Student: The target is a transcriptional regulator from Capnocytophaga: MARMTKEEQRQKQEHAKLLYTKENITTQKELAERVGVTEKTISQWIEQGQWEKLKQNLIVTRQEQHANMLAELERLNEHVKTLDKGFVNSQLASIRRQLIKDIKDLEAEAVGLSEIISVQVDFLDYVRKTDPKQALSVAGLVDLFIKSKL

The starting minibinder is: MSDEERIEELARRVRDIYLYTGDYMKAVEVAVEELEDNIELFKKFLERAKEILDELGKSKDYKILQDAYLYLPFMILIVNLEVKLQEIIESQ

This is the structural model for those sequences.
């Protein structure tokens, strides 16, 4: 396997970070296999990036990682176009398939979460206009409920 | 600094707190500290926060996760600030 460029390594690092922080895939062997790097590289990234701490800020991280994964997929597809006709090795095909799946899973989760939040905000707005003091209690419960879906 | 500039700067600080910590009570504390001694500015900020909430609720972009994330804490901010403002007015 050819050595990665710095940009390719950065994109793989962002993909692994998403799997670790959002999908709770913390087994270094599985991360290494999914992303196409060594377990040593995964271990270094986890420590240097403090990924356990990042789990607490997942919404912003997911949005950034989604953009980076789309860029990685675009570059991978352009790379495939430069290969000999019809050749895509099994490792490259597996990595592309997994990347597409992870992108689709993240997108579906974001849509579902947005719909749940919208309904809860409408409910809280109704309570606020009816009984402002009750809305304080409801707001706390809604916050906990939404956090349970993250 | 004009009232409008103070309001926009405060809204930006509150937004950043939500985005990067998720701690809506910290955002409420920051807003109350800025506003509690100036009832007219407090009322203006509440009206601006309601406008921001309305804009967030109309977003239909499938990148909406950031907007959806801000939609809830801005509603919670409004709930808390309305109660706090009423308490301040009643204590006069």
């Amino acid at each position: 396997m050819a050595r990665m460029t710095k940009e390719e390594q950065r994109q793989k690092q962002e993909h692994a970070k998403l799997l670790y922080t959002k999908e709770n895939i913390t087994t270094q062997k599985e991360l290494a296999e999914r992303v196409g790097v060594t377990e040593k590289t995964i271990s270094q990234w986890i420590e240097q990036g403090q990924w356990e701490k990042l789990k607490q800020n997942l919404i912003v991280t997911r949005q950034e990682q989604h953009a980076n994964m789309l860029a990685e997929l675009e570059r991978l597809n352009e790379h495939v176009k430069t290969l000999d006709k019809g050749f895509v090795n099994s490792q490259l095909a597996s990595i592309r398939r997994q990347l597409i799946k992870d992108i689709k899973d993240l997108e579906a989760e974001a849509v579902g979460l947005s719909e749940i939040i919208s309904v809860q905000v409408d409910f809280l707005d109704y309570v606020r206009k009816t009984d402002p003091k009750q809305a304080l209690s409801v707001a706390g419960l809604v916050d906990l409920f939404i956090k349970s879906k993250l | 600094m004009s009232d409008e500039e103070r309001i926009e700067e405060l809204a930006r600080r509150v937004r950043d707190i939500y985005l990067y910590t998720g701690d809506y009570m910290k955002a409420v504390e920051v807003a109350v500290e800025e506003l509690e001694d100036n009832i007219e500015l407090f009322k203006k900020f509440l009206e601006r926060a309601k406008e921001i909430l309305d804009e967030l609720g109309k977003s239909k972009d499938y990148k909406i996760l950031q907007d959806a994330y801000l939609y809830l804490p801005f509603m919670i901010l409004i709930v808390n600030l309305e109660v706090k403002l009423q308490e301040i007015i009643e204590s006069q």

Tutor: All structures and binding effects here are inferred by computation, not observed.

Student: Is this binder improved by A11V, Y20E and M75Y?

Tutor: It appears not; predicted binding is far worse. Binder Met75 originally lies against target Val121, Leu124, Asp125 and Arg128, and binder Tyr20 against target Val60. The mutant has no reliable placement. Tyrosine may fit poorly where flexible methionine sat, but the mutations' effects cannot be separated.

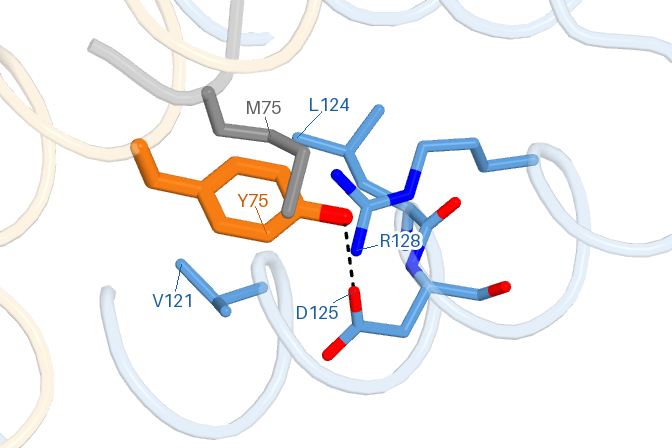
M75Y beside target Val121, Leu124, Asp125 and Arg128, with the old side chain gray, the new orange and the target blue. Each close-up shows one of several predicted models, with close polar atoms joined by dashes; the text follows the consensus of the predictions, so the two can differ.

Student: Is the Y20Q, Y71L, E82D mutant better, worse or tied?

Tutor: A predicted tie, so the start remains the working design. Binder Gln20 lets go of target Val60, and binder Leu71 only grazes target Ile117, Ser118 and Val121, where tyrosine rested. Binder Asp82 keeps the salt bridge to target Arg128, while a new one from binder Lys50 to target Asp125 may offset the losses.

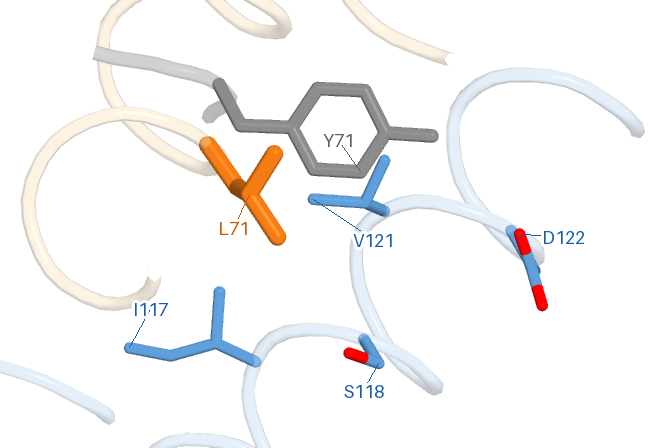
Y71L with target Ile117, Ser118 and Val121.

Student: How do T21S, I64V and L72I change affinity?

Tutor: They probably lower it sharply. Binder Leu72 sits among target Val121, Val142 and Ile146, whereas the other two positions hardly engage. No dependable complex emerges, perhaps because this hydrophobic patch is sensitive to side-chain shape.

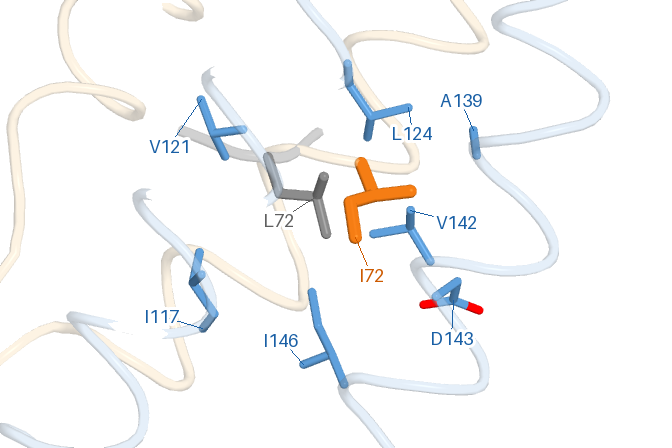
L72I with target Val121, Val142 and Ile146.

Student: Do L72Y, M75D and V83Y improve the binder?

Tutor: Apparently not; modelled binding is much worse, with no trustworthy arrangement. Binder Tyr72 may crowd leucine's patch, and binder Asp75 would put negative charge near target Asp125.

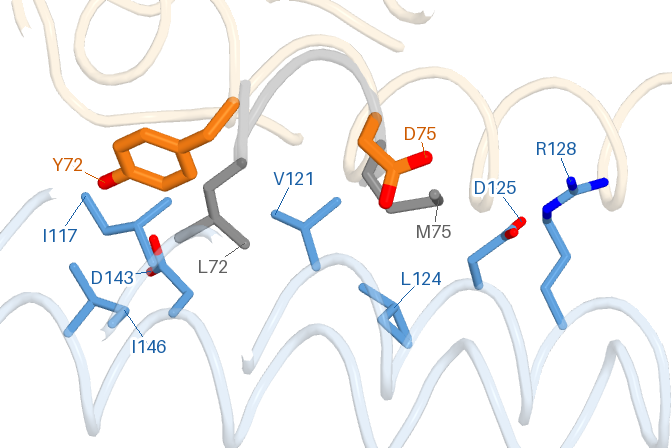
M75D and L72Y overlaid on the earlier pose, near target Val121, Asp125 and Ile146.

Student: How would you tag Y24D, Q66K and L72G: better, worse or tie?

Tutor: Far worse, by prediction, and its position on the target is uncertain. Glycine removes the binder's Leu72 side chain, and binder Asp24 could repel target Asp143, on which tyrosine leaned.

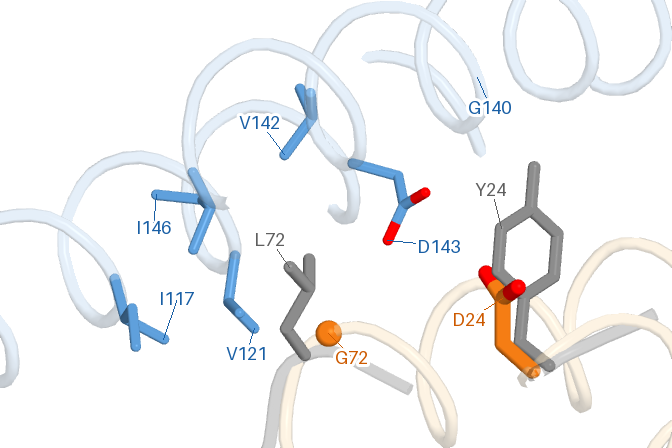
L72G and Y24D overlaid on the earlier pose, near target Val121, Asp143 and Ile146.

Student: What do V14A and Y71R do to affinity?

Tutor: They probably raise it, and this becomes the working design. Binder Arg71 keeps tyrosine's contact with target Val121 and adds a salt bridge to target Asp122, a plausible source of the gain. Binder Tyr18 also picks up target Asp143 and Lys147. Binder position 14 makes no lasting contact, though an indirect effect is possible.

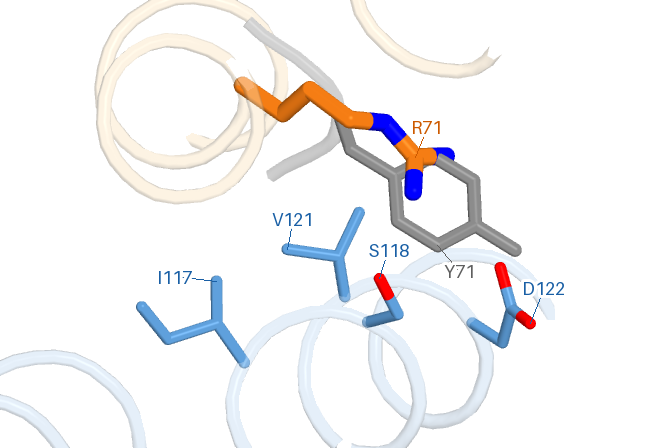
Y71R with target Val121 and Asp122.

Student: Are L19N, I64Y and I78E an improvement?

Tutor: It seems not; predicted binding falls steeply. Binder Tyr64 loses isoleucine's contact with target Ser114. Binder Asn19 gains a backbone hydrogen bond with target Asn57, and binder Glu78 swaps packing against target Arg128 for a salt bridge. The polar links may not repay the lost packing.

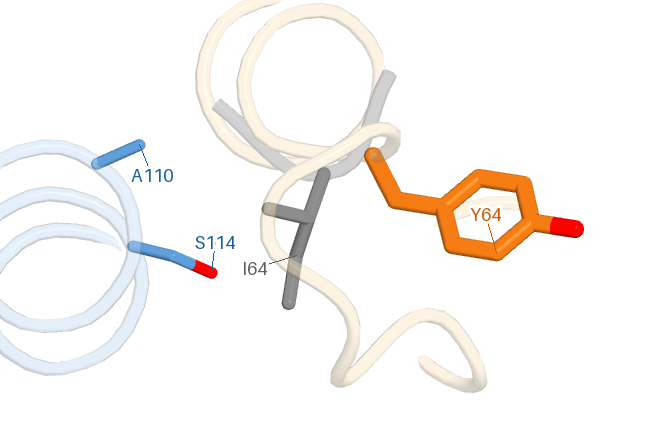
I64Y with target Ala110 and Ser114.

Student: Better, worse or tie for R71A with M75R?

Tutor: Much worse, as computed. Binder Ala71 loses the bridge to target Asp122 and scarcely reaches target Val121. Binder Arg75 keeps methionine's neighbours and pairs with target Asp125, but its charge may suit target Val121 and Leu124 poorly.

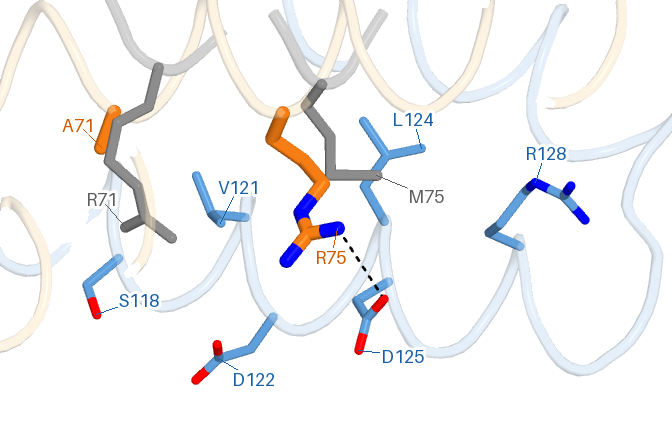
M75R and R71A with target Val121, Asp122 and Asp125.

Student: How does affinity respond to Y24M, A68P and N80Y?

Tutor: It probably drops. The binder shifts, its Met24 lacks tyrosine's contacts with target Gly140 and Asp143, and its Leu65 leaves target Ile59, Leu113 and Ser114. Proline may distort the binder's fourth helix. Binder Tyr80 touches target Leu136, as asparagine did.

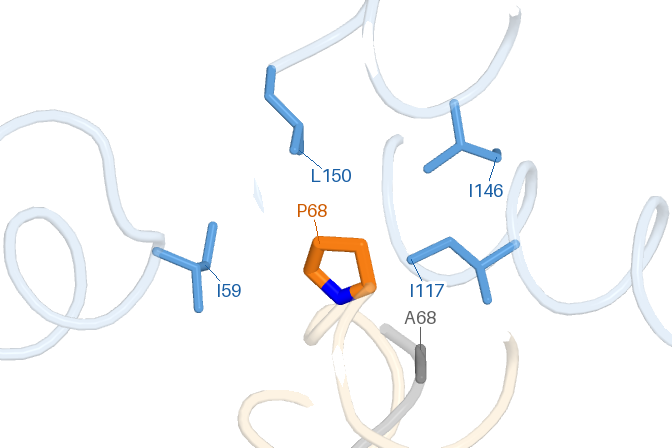
A68P with target Ile59, Ile117 and Leu150, the old binder overlaid on the new pose.

Student: Is the binder improved by E29S, K63W and P73V?

Tutor: The prediction says so, and all three join the working design. In a binder loop, Lys63 had no stable partner, but Trp63 spreads across target Arg62, Gln63, His66, Leu106 and Ala110. Binder positions 29 and 73 stay out of steady contact, so the broad ring is the likeliest contributor, though it is not tested alone.

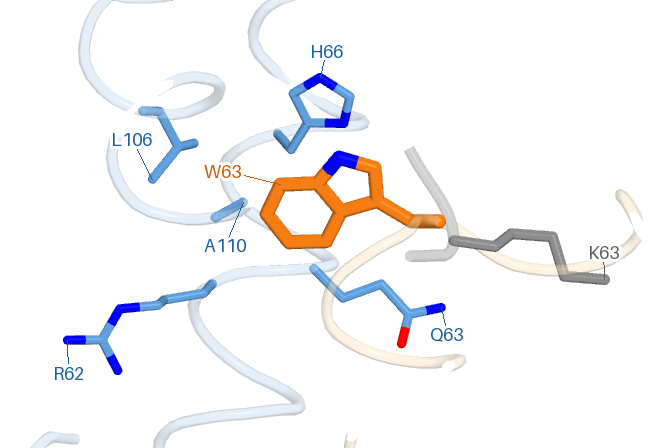
K63W with target Arg62, Gln63, His66, Leu106 and Ala110.

Student: Which tag fits K26Q with V83Y: better, worse or tie?

Tutor: A computed tie, so neither is kept. Binder Gln26 newly reaches target Glu14 and hydrogen-bonds to target Lys17. Binder Tyr83 adds target Lys133 to valine's partners, Pro132 and Leu136. These extra contacts bring no evident benefit.

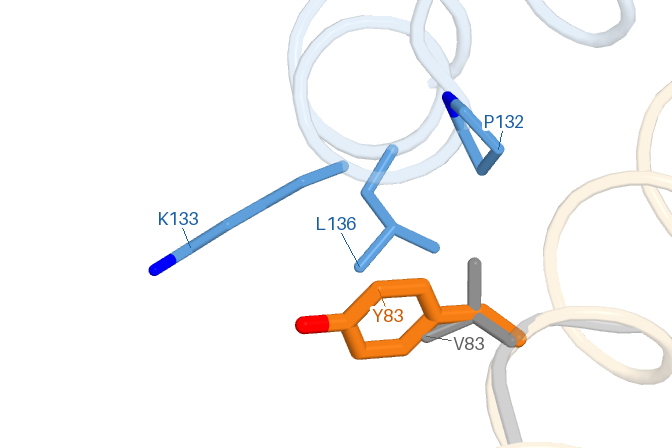
V83Y with target Pro132, Lys133 and Leu136, the old binder overlaid on the new pose.

Student: How do Y20R and E82R affect affinity?

Tutor: They are predicted to lower it greatly. The binder moves, its Arg20 loses target Val60, and its Arg82 forfeits the salt bridge to target Arg128. Reversing that charge plausibly turns attraction into repulsion.

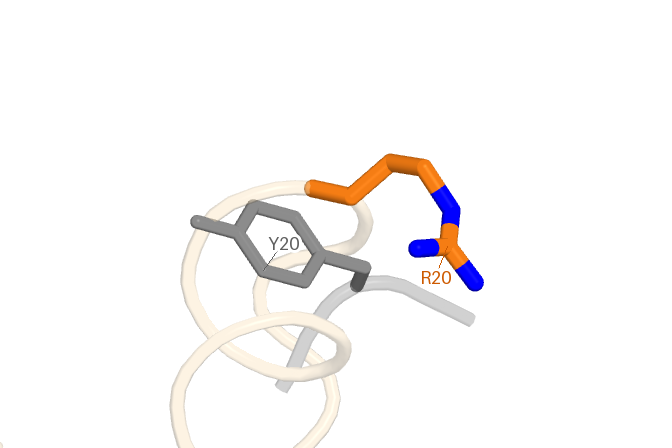
Y20R, with the old binder overlaid on the new pose.

Student: Do Y18L and I76M help?

Tutor: Apparently not; predicted binding is about level, and neither is adopted. Binder Met76 reaches beyond target Ala139 to Leu124, Val142 and Asp143, while binder Leu18 loses tyrosine's hydrogen bond to target Asp143. The effects may cancel.

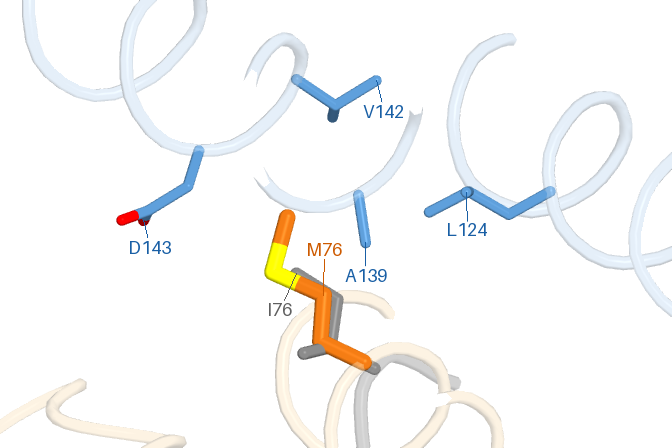
I76M with target Leu124, Ala139, Val142 and Asp143.

Student: Is the G22Y, L72E, E82L mutant better, worse or tied?

Tutor: Far worse in the model, with no credible docking. Binder Glu72 would bury a charge in the hydrophobic patch, and binder Leu82 cannot form a salt bridge with target Arg128. Replacing binder Gly22 may also disturb its loop's backbone hydrogen bond to target Lys147.

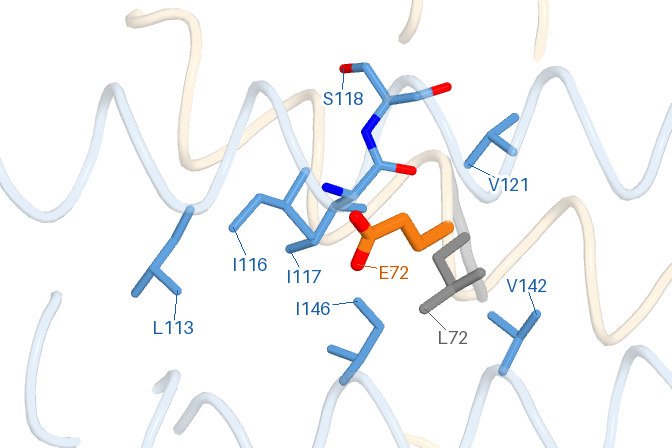
L72E overlaid on the earlier pose, near target Ile117, Val121, Val142 and Ile146.

Student: What happens to affinity with Y20W, Y69F and E82Q?

Tutor: It probably declines. Binder Trp20 loses target Val60, and binder Phe69 keeps target Ile146 but trades Ile59 and Ile117 for Leu150. Binder Gln82 offers target Arg128 a hydrogen bond, possibly a poor substitute for the salt bridge.

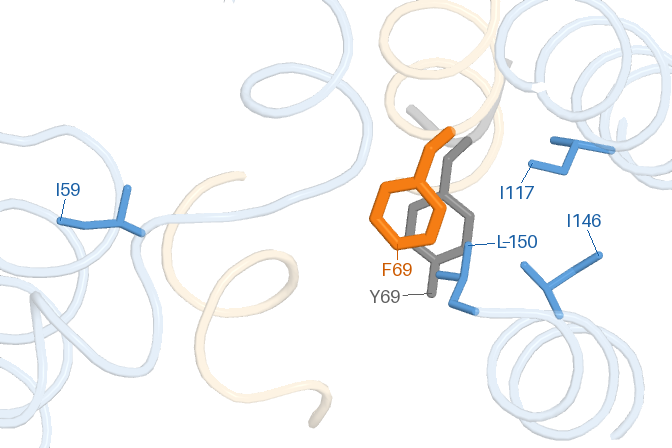
Y69F with target Ile59, Ile117, Ile146 and Leu150.

Student: Does the binder benefit from Y20F, L65R and Q66L?

Tutor: It appears not; computed binding worsens. Binder Arg65 loses leucine's contacts with target Ile59 and Ala110 and sits near target Arg62, which may repel it. Binder Leu66 gives up a hydrogen bond to target Gln63, and binder Phe20 meets target Lys22 instead of Val60.

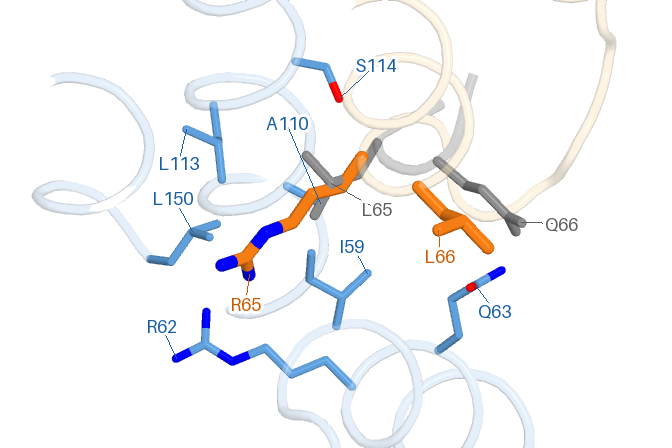
L65R and Q66L with target Ile59, Arg62, Gln63 and Ala110.

Student: Better, worse or tie for Y24N, A68D and M75N?

Tutor: Predicted to be worse. Binder Asn24 and Asp68 hydrogen-bond to target Asp143 and Ser114, respectively. However, binder Asn75 loses target Val121 and Asp125, and binder Leu72 loses target Ile117 and Val142. Thinner central packing may outweigh the new bonds.

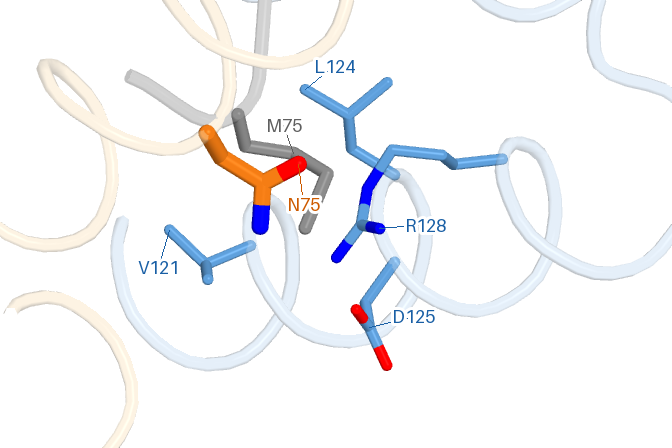
M75N with target Val121, Leu124 and Asp125.

Student: How do L65H and L72Q change affinity?

Tutor: They probably reduce it. Of each leucine's partners, binder His65 retains only target Ala110, and binder Gln72 only target Val142 and Ile146. More polar side chains seem less suited to these largely hydrophobic surfaces.

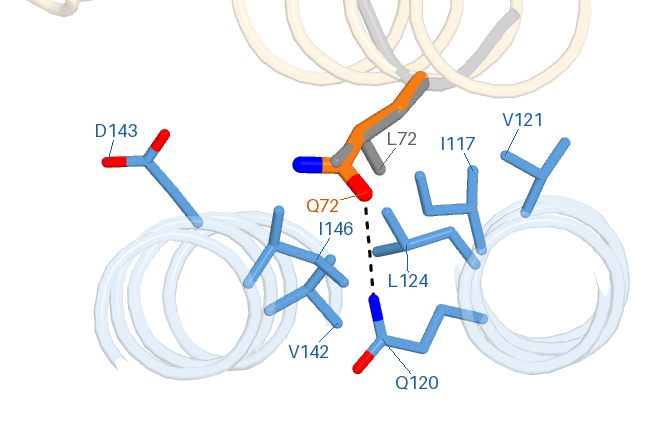
L72Q with target Ile117, Val121, Val142 and Ile146.

Student: Which design comes out best overall?

Tutor: The one carrying V14A, E29S, K63W, Y71R and P73V, predicted to bind far better than the start, with a confidently modelled interface: MSDEERIEELARRARDIYLYTGDYMKAVSVAVEELEDNIELFKKFLERAKEILDELGKSKDYWILQDAYLRLVFMILIVNLEVKLQEIIESQ

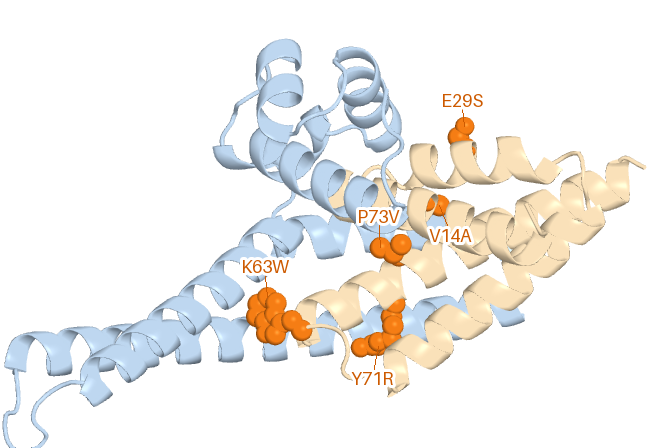
The final complex, with the target pale blue, the binder pale orange and side chains that differ from the start as orange spheres.

Student: What does this target want from a binder?

Tutor: The predictions favor a hydrophobic face on the binder's fourth helix, especially Leu65, Leu72 and Met75, covering the target from Ile59 and Leu113 to Val121, Leu124 and Ile146. They also favor a broad aromatic at binder position 63, arginine at 71 and an acid at 82, facing target Arg128. In the final model, binder Arg71 hydrogen-bonds to target Ser118, so its earlier salt bridge may not be essential. Binder position 76 appears to tolerate methionine, and 83 tyrosine.

They disfavor replacing binder Leu72, even with isoleucine, or Met75 with tyrosine or a polar residue. Positive charge at binder positions 65 or 82 and proline at 68 also look risky. Because mutations always come in groups here, each preference is an inference.